The target is methylated-DNA--[protein]-cysteine S-methyltransferase from Halobacteria.

Target sequence: MQISIFGRDREIAASRIDAEPETIREQLREYEAGERTAFDLGIEYPDDFTGQVMQAMAEIPAGETRTYGDIARDLESAPIAVGQACGRNPVPIIVPCHRIVGVDSLTGYGGGLDLKRELLEHEGAVIPGEST

Starting minibinder sequence: SRELFRAFLRWQENLPEENYVGRTEQQYLDIFRALLAMLENAGELTPEERDLARKYAEALRKALGPAGEEVARRPPISEEEFREIFERLRRQQ

Predicted starting complex, target first:
Amino acid sequence: MQISIFGRDREIAASRIDAEPETIREQLREYEAGERTAFDLGIEYPDDFTGQVMQAMAEIPAGETRTYGDIARDLESAPIAVGQACGRNPVPIIVPCHRIVGVDSLTGYGGGLDLKRELLEHEGAVIPGEST
Amino acid sequence: SRELFRAFLRWQENLPEENYVGRTEQQYLDIFRALLAMLENAGELTPEERDLARKYAEALRKALGPAGEEVARRPPISEEEFREIFERLRRQQ
Repeated sequence: MQISIFGRDREIAASRIDAEPETIREQLREYEAGERTAFDLGIEYPDDFTGQVMQAMAEIPAGETRTYGDIARDLESAPIAVGQACGRNPVPIIVPCHRIVGVDSLTGYGGGLDLKRELLEHEGAVIPGEST
Repeated sequence: SRELFRAFLRWQENLPEENYVGRTEQQYLDIFRALLAMLENAGELTPEERDLARKYAEALRKALGPAGEEVARRPPISEEEFREIFERLRRQQ
């Protein structure tokens, strides 16, 4: 399923979302408009390490971030493995891999760093390596 | 050799965080292959270096799933292959 957010197209695995495409698109529109910060959508997480990291991401509120090291410590893993799982996230935006950042930088993002920055700024999060 | 393994481990510890997520599946597999070769030669490592390599290898094995199990089933790569992988990974950062 292709979605549009802040004028950029992203692919999401609609088969992992227990909702009609119309409901998914409406909640994304509401998020973009600032009318919601959390999604009310049932997610079927992969039954592997990627799914474990996605569940940890889902606990990060809008306006907050975590580091790859923070997630790695919680999962008794390593930051590089968390980064690999972030890149494999089949449900970006809705499962907020953009809220995992480096200590001093945004690091990578499948939708590009401009989109990652825009998502975090939209949520009111502090961007690593920027002074306000 | 010991110097080569230490150089790789130190390179891993000093990777900029921006490189944790920007790698291909093949690059993650190559890092895992390198770690397994180091552990095969663990007698050349300090206890701390061995523990760190083991931690990273186990984390990647878990993250890579079936592809990681396939790599783990094969004989460890040679020192020459290790050197080639390390040079390739450094060019890609």

All structures and binding effects described here are computed, and none has been checked by experiment.

The mutant Y20→H + V21→Q is predicted to bind about as well as the starting design. In a binder loop, a phenol ring becomes a smaller imidazole and a hydrophobic branch becomes a polar amide. Neither sequence can be placed reliably on the target, so there are no contacts to compare. The starting design remains the incumbent, the best design so far and the parent of the next mutant.

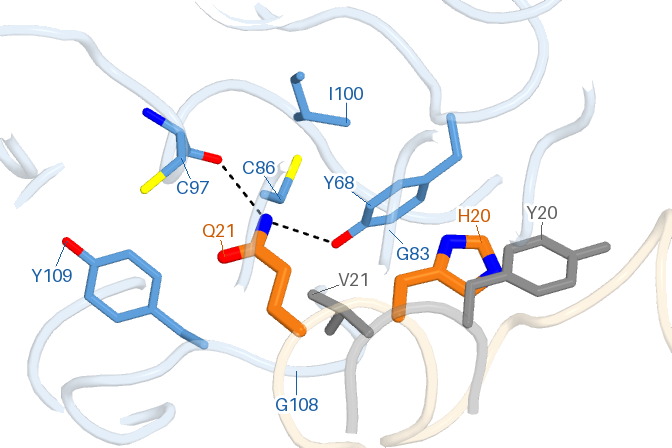
Binder mutations Y20→H and V21→Q, with old side chains in gray, new ones in orange, and target residues including Y68, C86 and G108 in blue. The close-ups each come from a single predicted structure, whose polar contacts are dashed; some don't hold up in repeat predictions, and the text doesn't count them.

With A59→L + L64→I, predicted affinity decreases. Both mutations lie in binder helix 3, one adding bulk and the other a β-branched side chain, which helices generally accommodate less readily. The binding mode is uncertain before and after, so contacts cannot explain the loss. Neither mutation is kept.

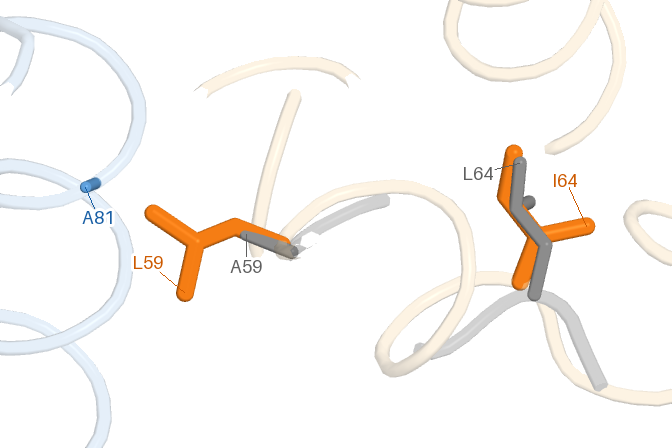
A59→L and L64→I near target A81, with the old binder laid onto the new pose.

Q12→Y + E25→W is expected to reduce affinity. Large aromatic rings replace polar side chains in binder helices 1 and 2, yet the binder still finds no well-defined position. Extra hydrophobic surface does not by itself make an interface, and the incumbent stays.

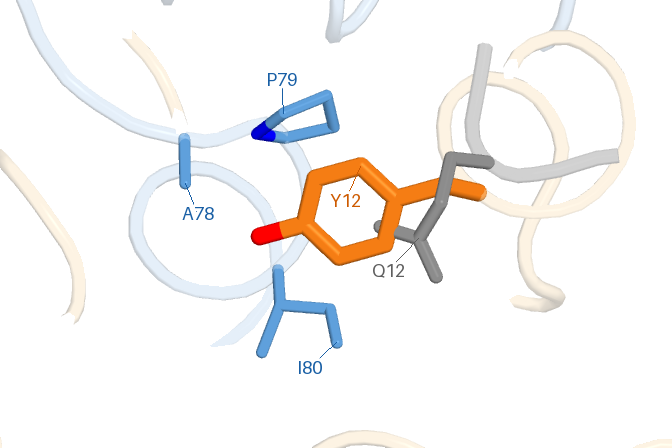
Q12→Y beside target A78, P79 and I80, with the old binder superimposed on the new pose.

R23→Y + D51→A is predicted to bind more tightly and becomes the incumbent. The binder now takes up a definite position, with its loop residue Y23 resting against target I80. An aromatic ring plausibly suits this aliphatic side chain better than a charged arginine does. Binder A51, in helix 3, makes no consistent contact, although alanine generally favors a helix more than aspartate does. Either mutation, or both, may be responsible.

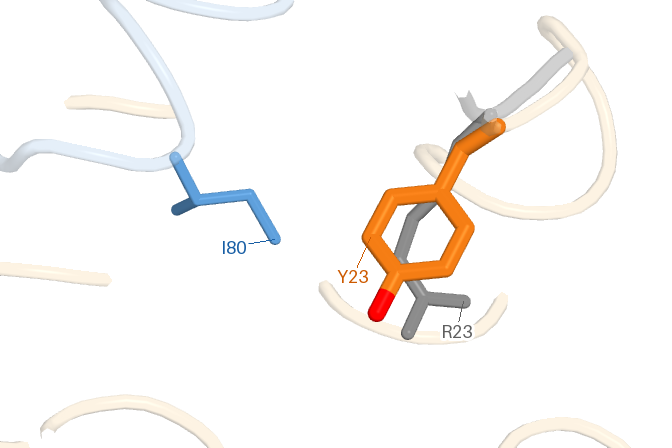
R23→Y next to target I80.

For I31→L + Y56→F, predicted affinity decreases sharply. In the incumbent, binder I31 in helix 2 meets target I80, and binder Y56 in helix 3 lies against target A78 and P79. The mutant has no dependable placement and is dropped. It only moves a branch point and removes a hydroxyl, which suggests that at least one of these positions is sensitive to fine detail.

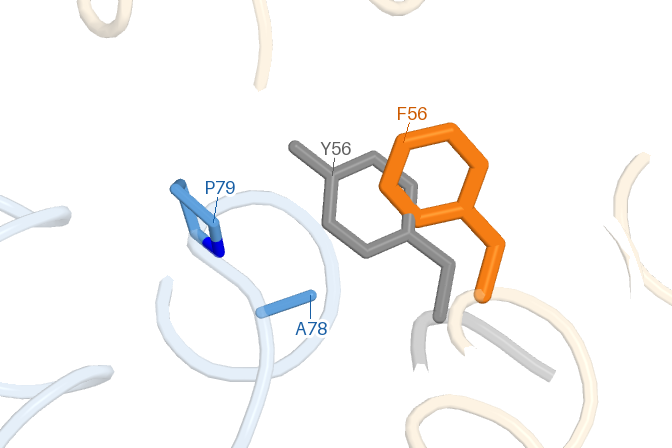
Y56→F with target A78 and P79.

E18→Q + Y28→L is predicted to bind more weakly than the incumbent. Binder loop residue E18 only grazes target S105 and T107, whereas binder Y28 in helix 2 covers target I80 and Q84. Leucine may be too small to span that pair, but the mutant's orientation is unresolved and the lost charge could also matter. Both mutations are discarded.

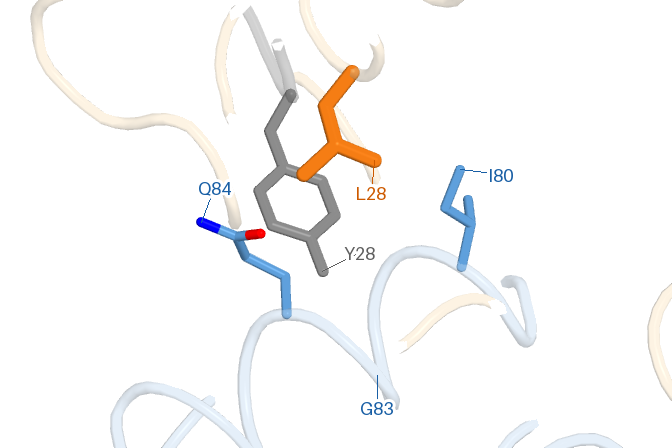
Y28→L with target I80, G83 and Q84.

The pair E25→N + L60→Y is predicted to be damaging and is not retained. Binder E25 in helix 2 forms a salt bridge with target R88, while binder L60 in helix 3 sits against target I80 and A81. Neutral asparagine cannot preserve the ion pair, and tyrosine may crowd a site that fits leucine. Both explanations are inferences, since the mutant does not dock convincingly.

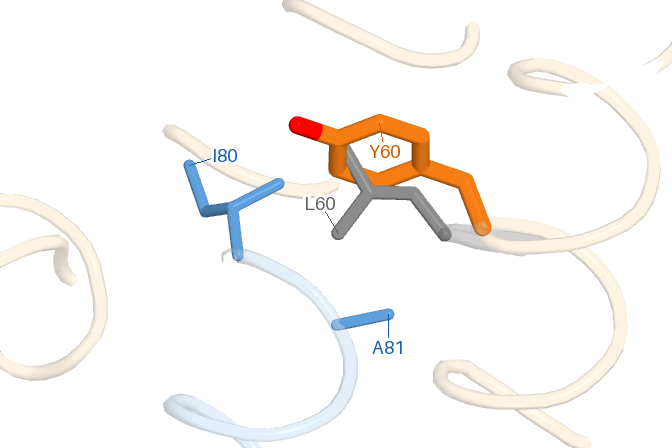
L60→Y beside target I80 and A81.

N19→L + A59→F is expected to reduce affinity greatly. In the incumbent, loop residue N19 brushes target T107, and binder A59 nestles against target S77 and A78. A methyl group lets two surfaces approach closely, where a phenyl ring might hold them apart. No clear binding mode remains to confirm this, and the incumbent is unchanged.

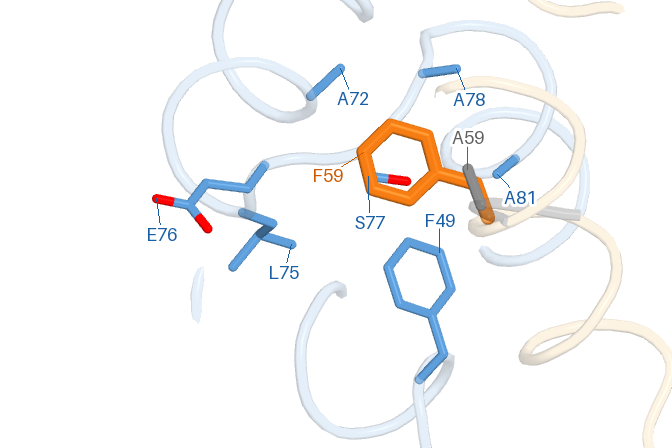
A59→F among target residues including F49, S77, A78 and A81, with the mutant laid onto the incumbent's pose.

Predicted affinity decreases with V21→F + I31→V. Binder loop residue V21 contacts target Y68, C86 and G108, and binder I31 contacts target I80. Phenylalanine could overfill the first site, while valine could fall short at the second. The mutant's contacts are too uncertain to distinguish these possibilities, and it is set aside.

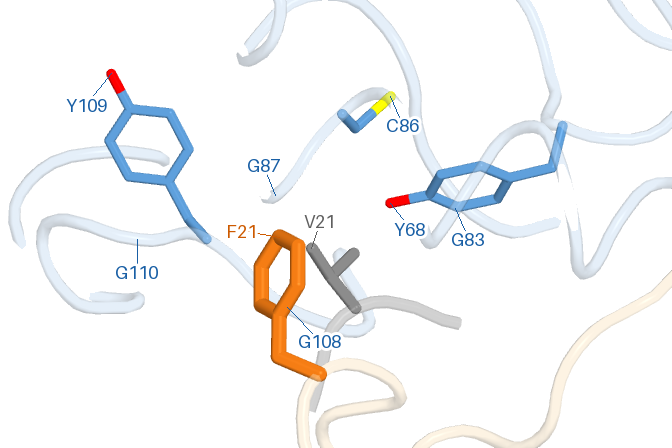
V21→F with target residues including Y68, G83, C86 and G108.

E17→D + A59→Y is predicted to bind far more weakly and is rejected. Binder loop residue E17 has only glancing contact with target D104, S105 and T107, and aspartate keeps its charge. Tyrosine again puts a ring where binder A59 closely approaches target S77 and A78. Crowding there seems the likelier cause, though the mutant yields no trustworthy complex.

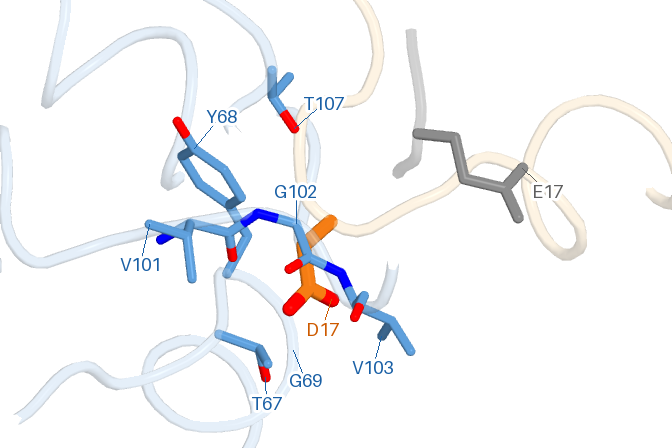
E17→D near target residues including Y68, V103 and T107, with the mutant superimposed on the incumbent's pose.

Introducing Y28→Q + A63→Y is expected to reduce affinity. Glutamine removes the binder ring that lies over target I80 and Q84. Binder A63, in helix 3, touches target F49 and A81 and hydrogen-bonds through its backbone to target R88. Such a bond requires close approach, which tyrosine may obstruct. The mutant loses its defined placement and is not carried forward.

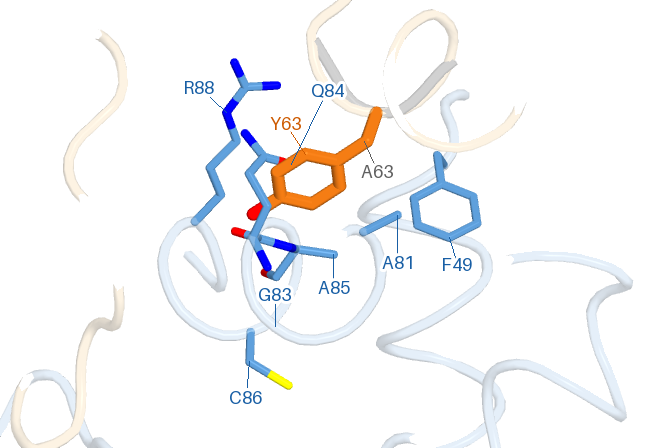
A63→Y with target residues including F49, A81 and R88, shown with the mutant laid onto the incumbent's pose.

Y20→E + E25→M is predicted to be severely damaging. Binder Y20 reaches from the loop to target Y68, P79 and I80, a largely nonpolar surface that probably suits a carboxylate poorly. Meanwhile, methionine cannot reproduce the salt bridge from binder E25 to target R88. With no reliable model of the new complex, the two effects cannot be separated. The incumbent stands.

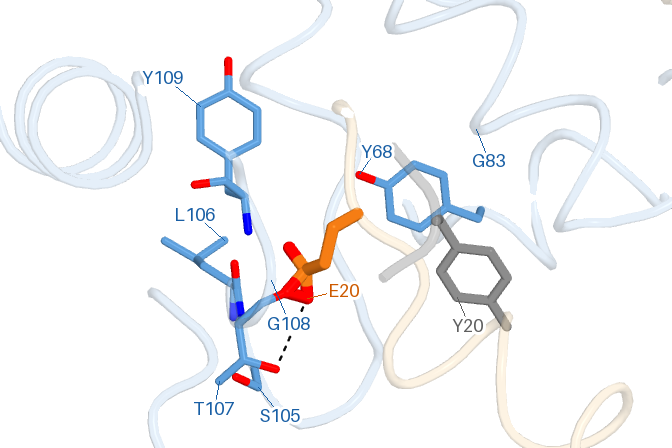
Y20→E near target residues including Y68, G83, T107 and G108.

With I31→E + A59→F, predicted affinity decreases steeply. A charge replaces the binder's hydrophobic contact with target I80, and a ring replaces the methyl facing target S77 and A78. The mutant has no settled orientation and is discarded. Large losses have now accompanied an aromatic residue at binder position 59 with three different partner mutations, which suggests limited room there.

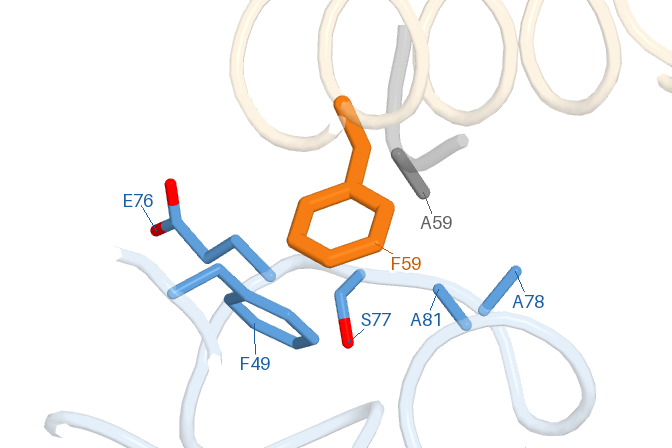
A59→F with target F49, E76, S77, A78 and A81.

The mutant Y28→K + A63→E is predicted to bind much more weakly, so the incumbent remains. Lysine lacks the flat face that binder Y28 presents to target I80 and Q84. Glutamate adds size and charge where binder A63 meets target F49 and A81. The new contacts are unresolved, but stripping water from charged groups at these packed sites would probably be costly.

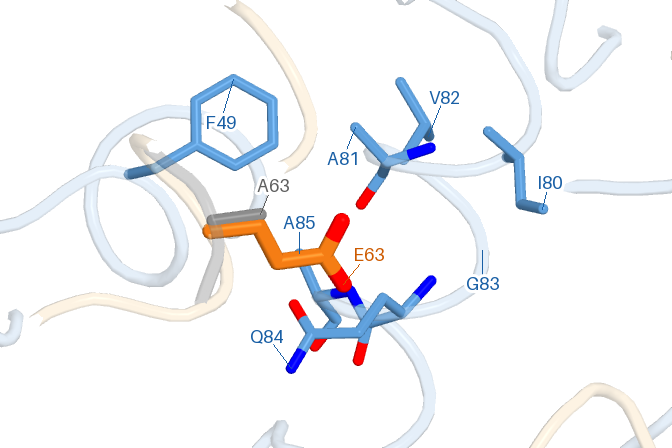
A63→E near target residues including F49, A81 and Q84, with the mutant overlaid on the incumbent's pose.

K62→V + G68→A is expected to enhance affinity, and both mutations enter the incumbent. In binder helix 3, K62 only skims target F49, whereas V62 packs against its ring, a natural hydrophobic pairing. Binder position 68 has no lasting target contact before or after, though alanine may stabilize helix 4 relative to flexible glycine. The gain belongs to the pair, and it comes despite binder V21 losing its contact with target C86.

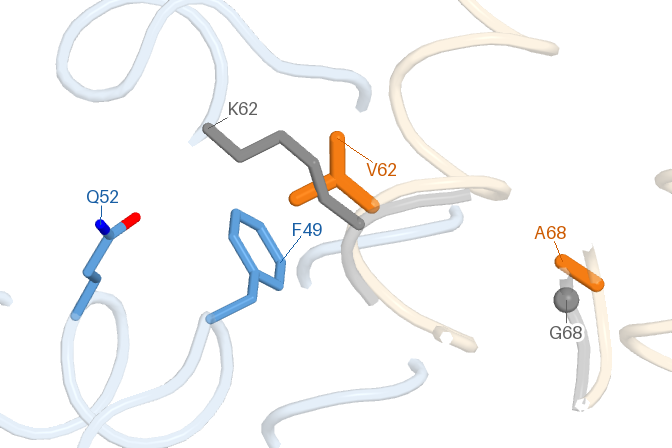
K62→V and G68→A with target F49 and Q52.

G43→E + E84→R is predicted to be tolerated, with essentially unchanged affinity. These positions in binder helices 2 and 5 do not engage the target consistently with either set of side chains, which may explain why the charge changes matter so little. The incumbent is kept without them.

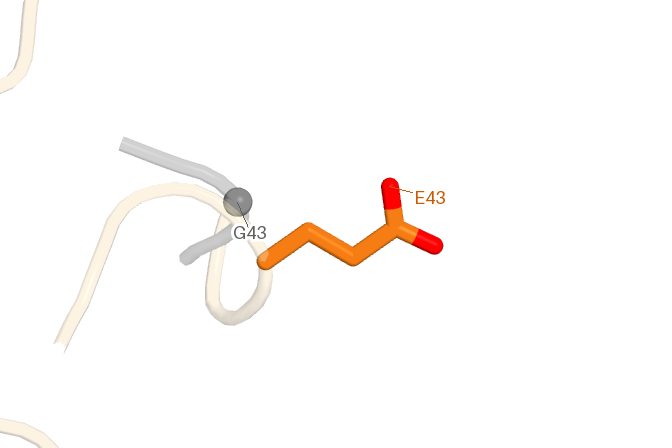
G43→E, with no target residue near enough to be drawn.

For E17→D + E18→F, predicted affinity increases, making this mutant the incumbent. In its parent, binder E17 has no persistent contact and E18 just reaches target T107. Now binder D17 lightly touches target S105 and T107, and binder F18 grazes target I80 and T107. The loop may benefit from offering a carboxylate to hydroxyl groups and a ring to isoleucine, but such faint contacts explain little. Since E17→D also occurs in this gain, the earlier loss with E17→D + A59→Y more probably reflects the tyrosine.

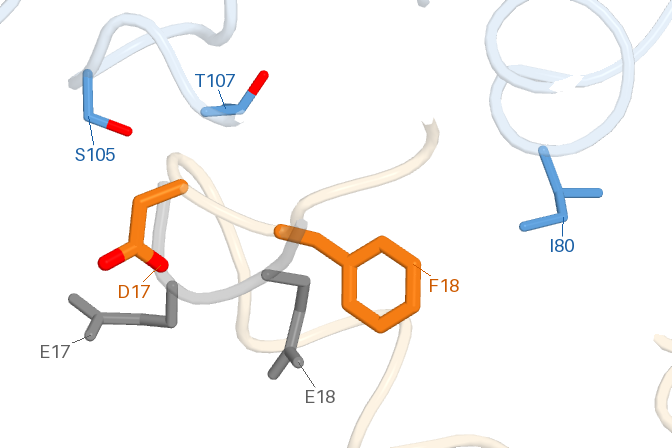
E17→D and E18→F with target I80, S105 and T107.

V21→E + K55→F is predicted to be advantageous and replaces the incumbent. Binder V21 lies against target Y68, G83 and G108. Its replacement, E21, packs against target Y68, G83 and C86 and also hydrogen-bonds to that tyrosine. Glutamate can plausibly do both because its methylenes provide packing while its tip accepts the bond. In helix 3, binder K55 scarcely reaches target S77, whereas F55 spreads across target E76, S77 and A78. Binder F18 also settles more fully onto target I80. Neither mutation is tested alone, so their shares of the gain are unknown.

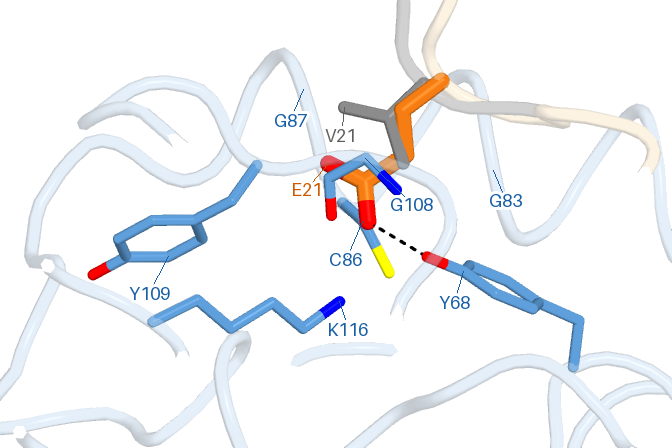
V21→E with target residues including Y68, G83, C86 and K116.

The best design overall carries E17→D + E18→F + V21→E + R23→Y + D51→A + K55→F + K62→V + G68→A. It is predicted to bind far more tightly than the starting design, through a confidently modeled interface.

Final sequence: SRELFRAFLRWQENLPDFNYEGYTEQQYLDIFRALLAMLENAGELTPEERALARFYAEALRVALGPAAEEVARRPPISEEEFREIFERLRRQQ

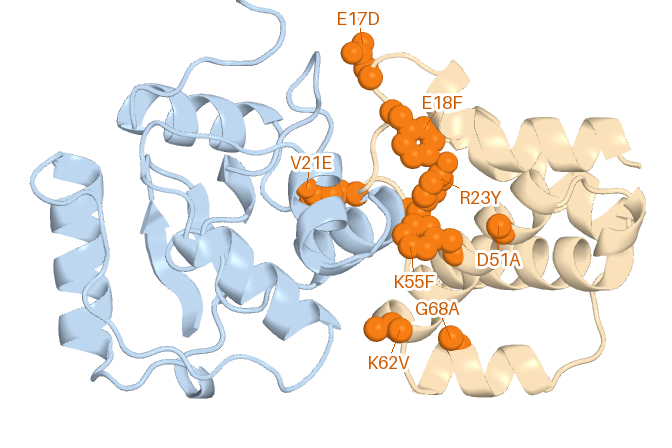
The whole final complex, with the target in pale blue, the binder in pale orange, and side chains that differ from the start as orange spheres.

The predictions favor a binder that surrounds target I80 with aromatic and aliphatic side chains. Here these are F18, Y20 and Y23 in the loop, Y28 and I31 in helix 2, and L60 in helix 3. Polar binder residues border this patch: D17 hydrogen-bonds to target S105, N19 rests on target T107, and E21 hydrogen-bonds to target Y68. Binder E25 stays against target R88, although the final model shows packing in place of the earlier salt bridge.

Along binder helix 3, the favored pattern mixes large and small side chains. Aromatic F55 and Y56 together cover target E76 to A78, V62 meets target F49, and L64 meets target Q84. Alanine appears to suit binder positions 59 and 63, where every mutant with a larger residue has lower predicted affinity.

Because the mutations come in pairs, these preferences remain inferences. Taken together, the predictions argue against adding bulk at binder positions 59, 60 and 63, placing charges at 20, 28 or 31, or giving up the acid at 25 or the ring at 28. Even conservative replacements at binder positions 31 and 56 call for caution.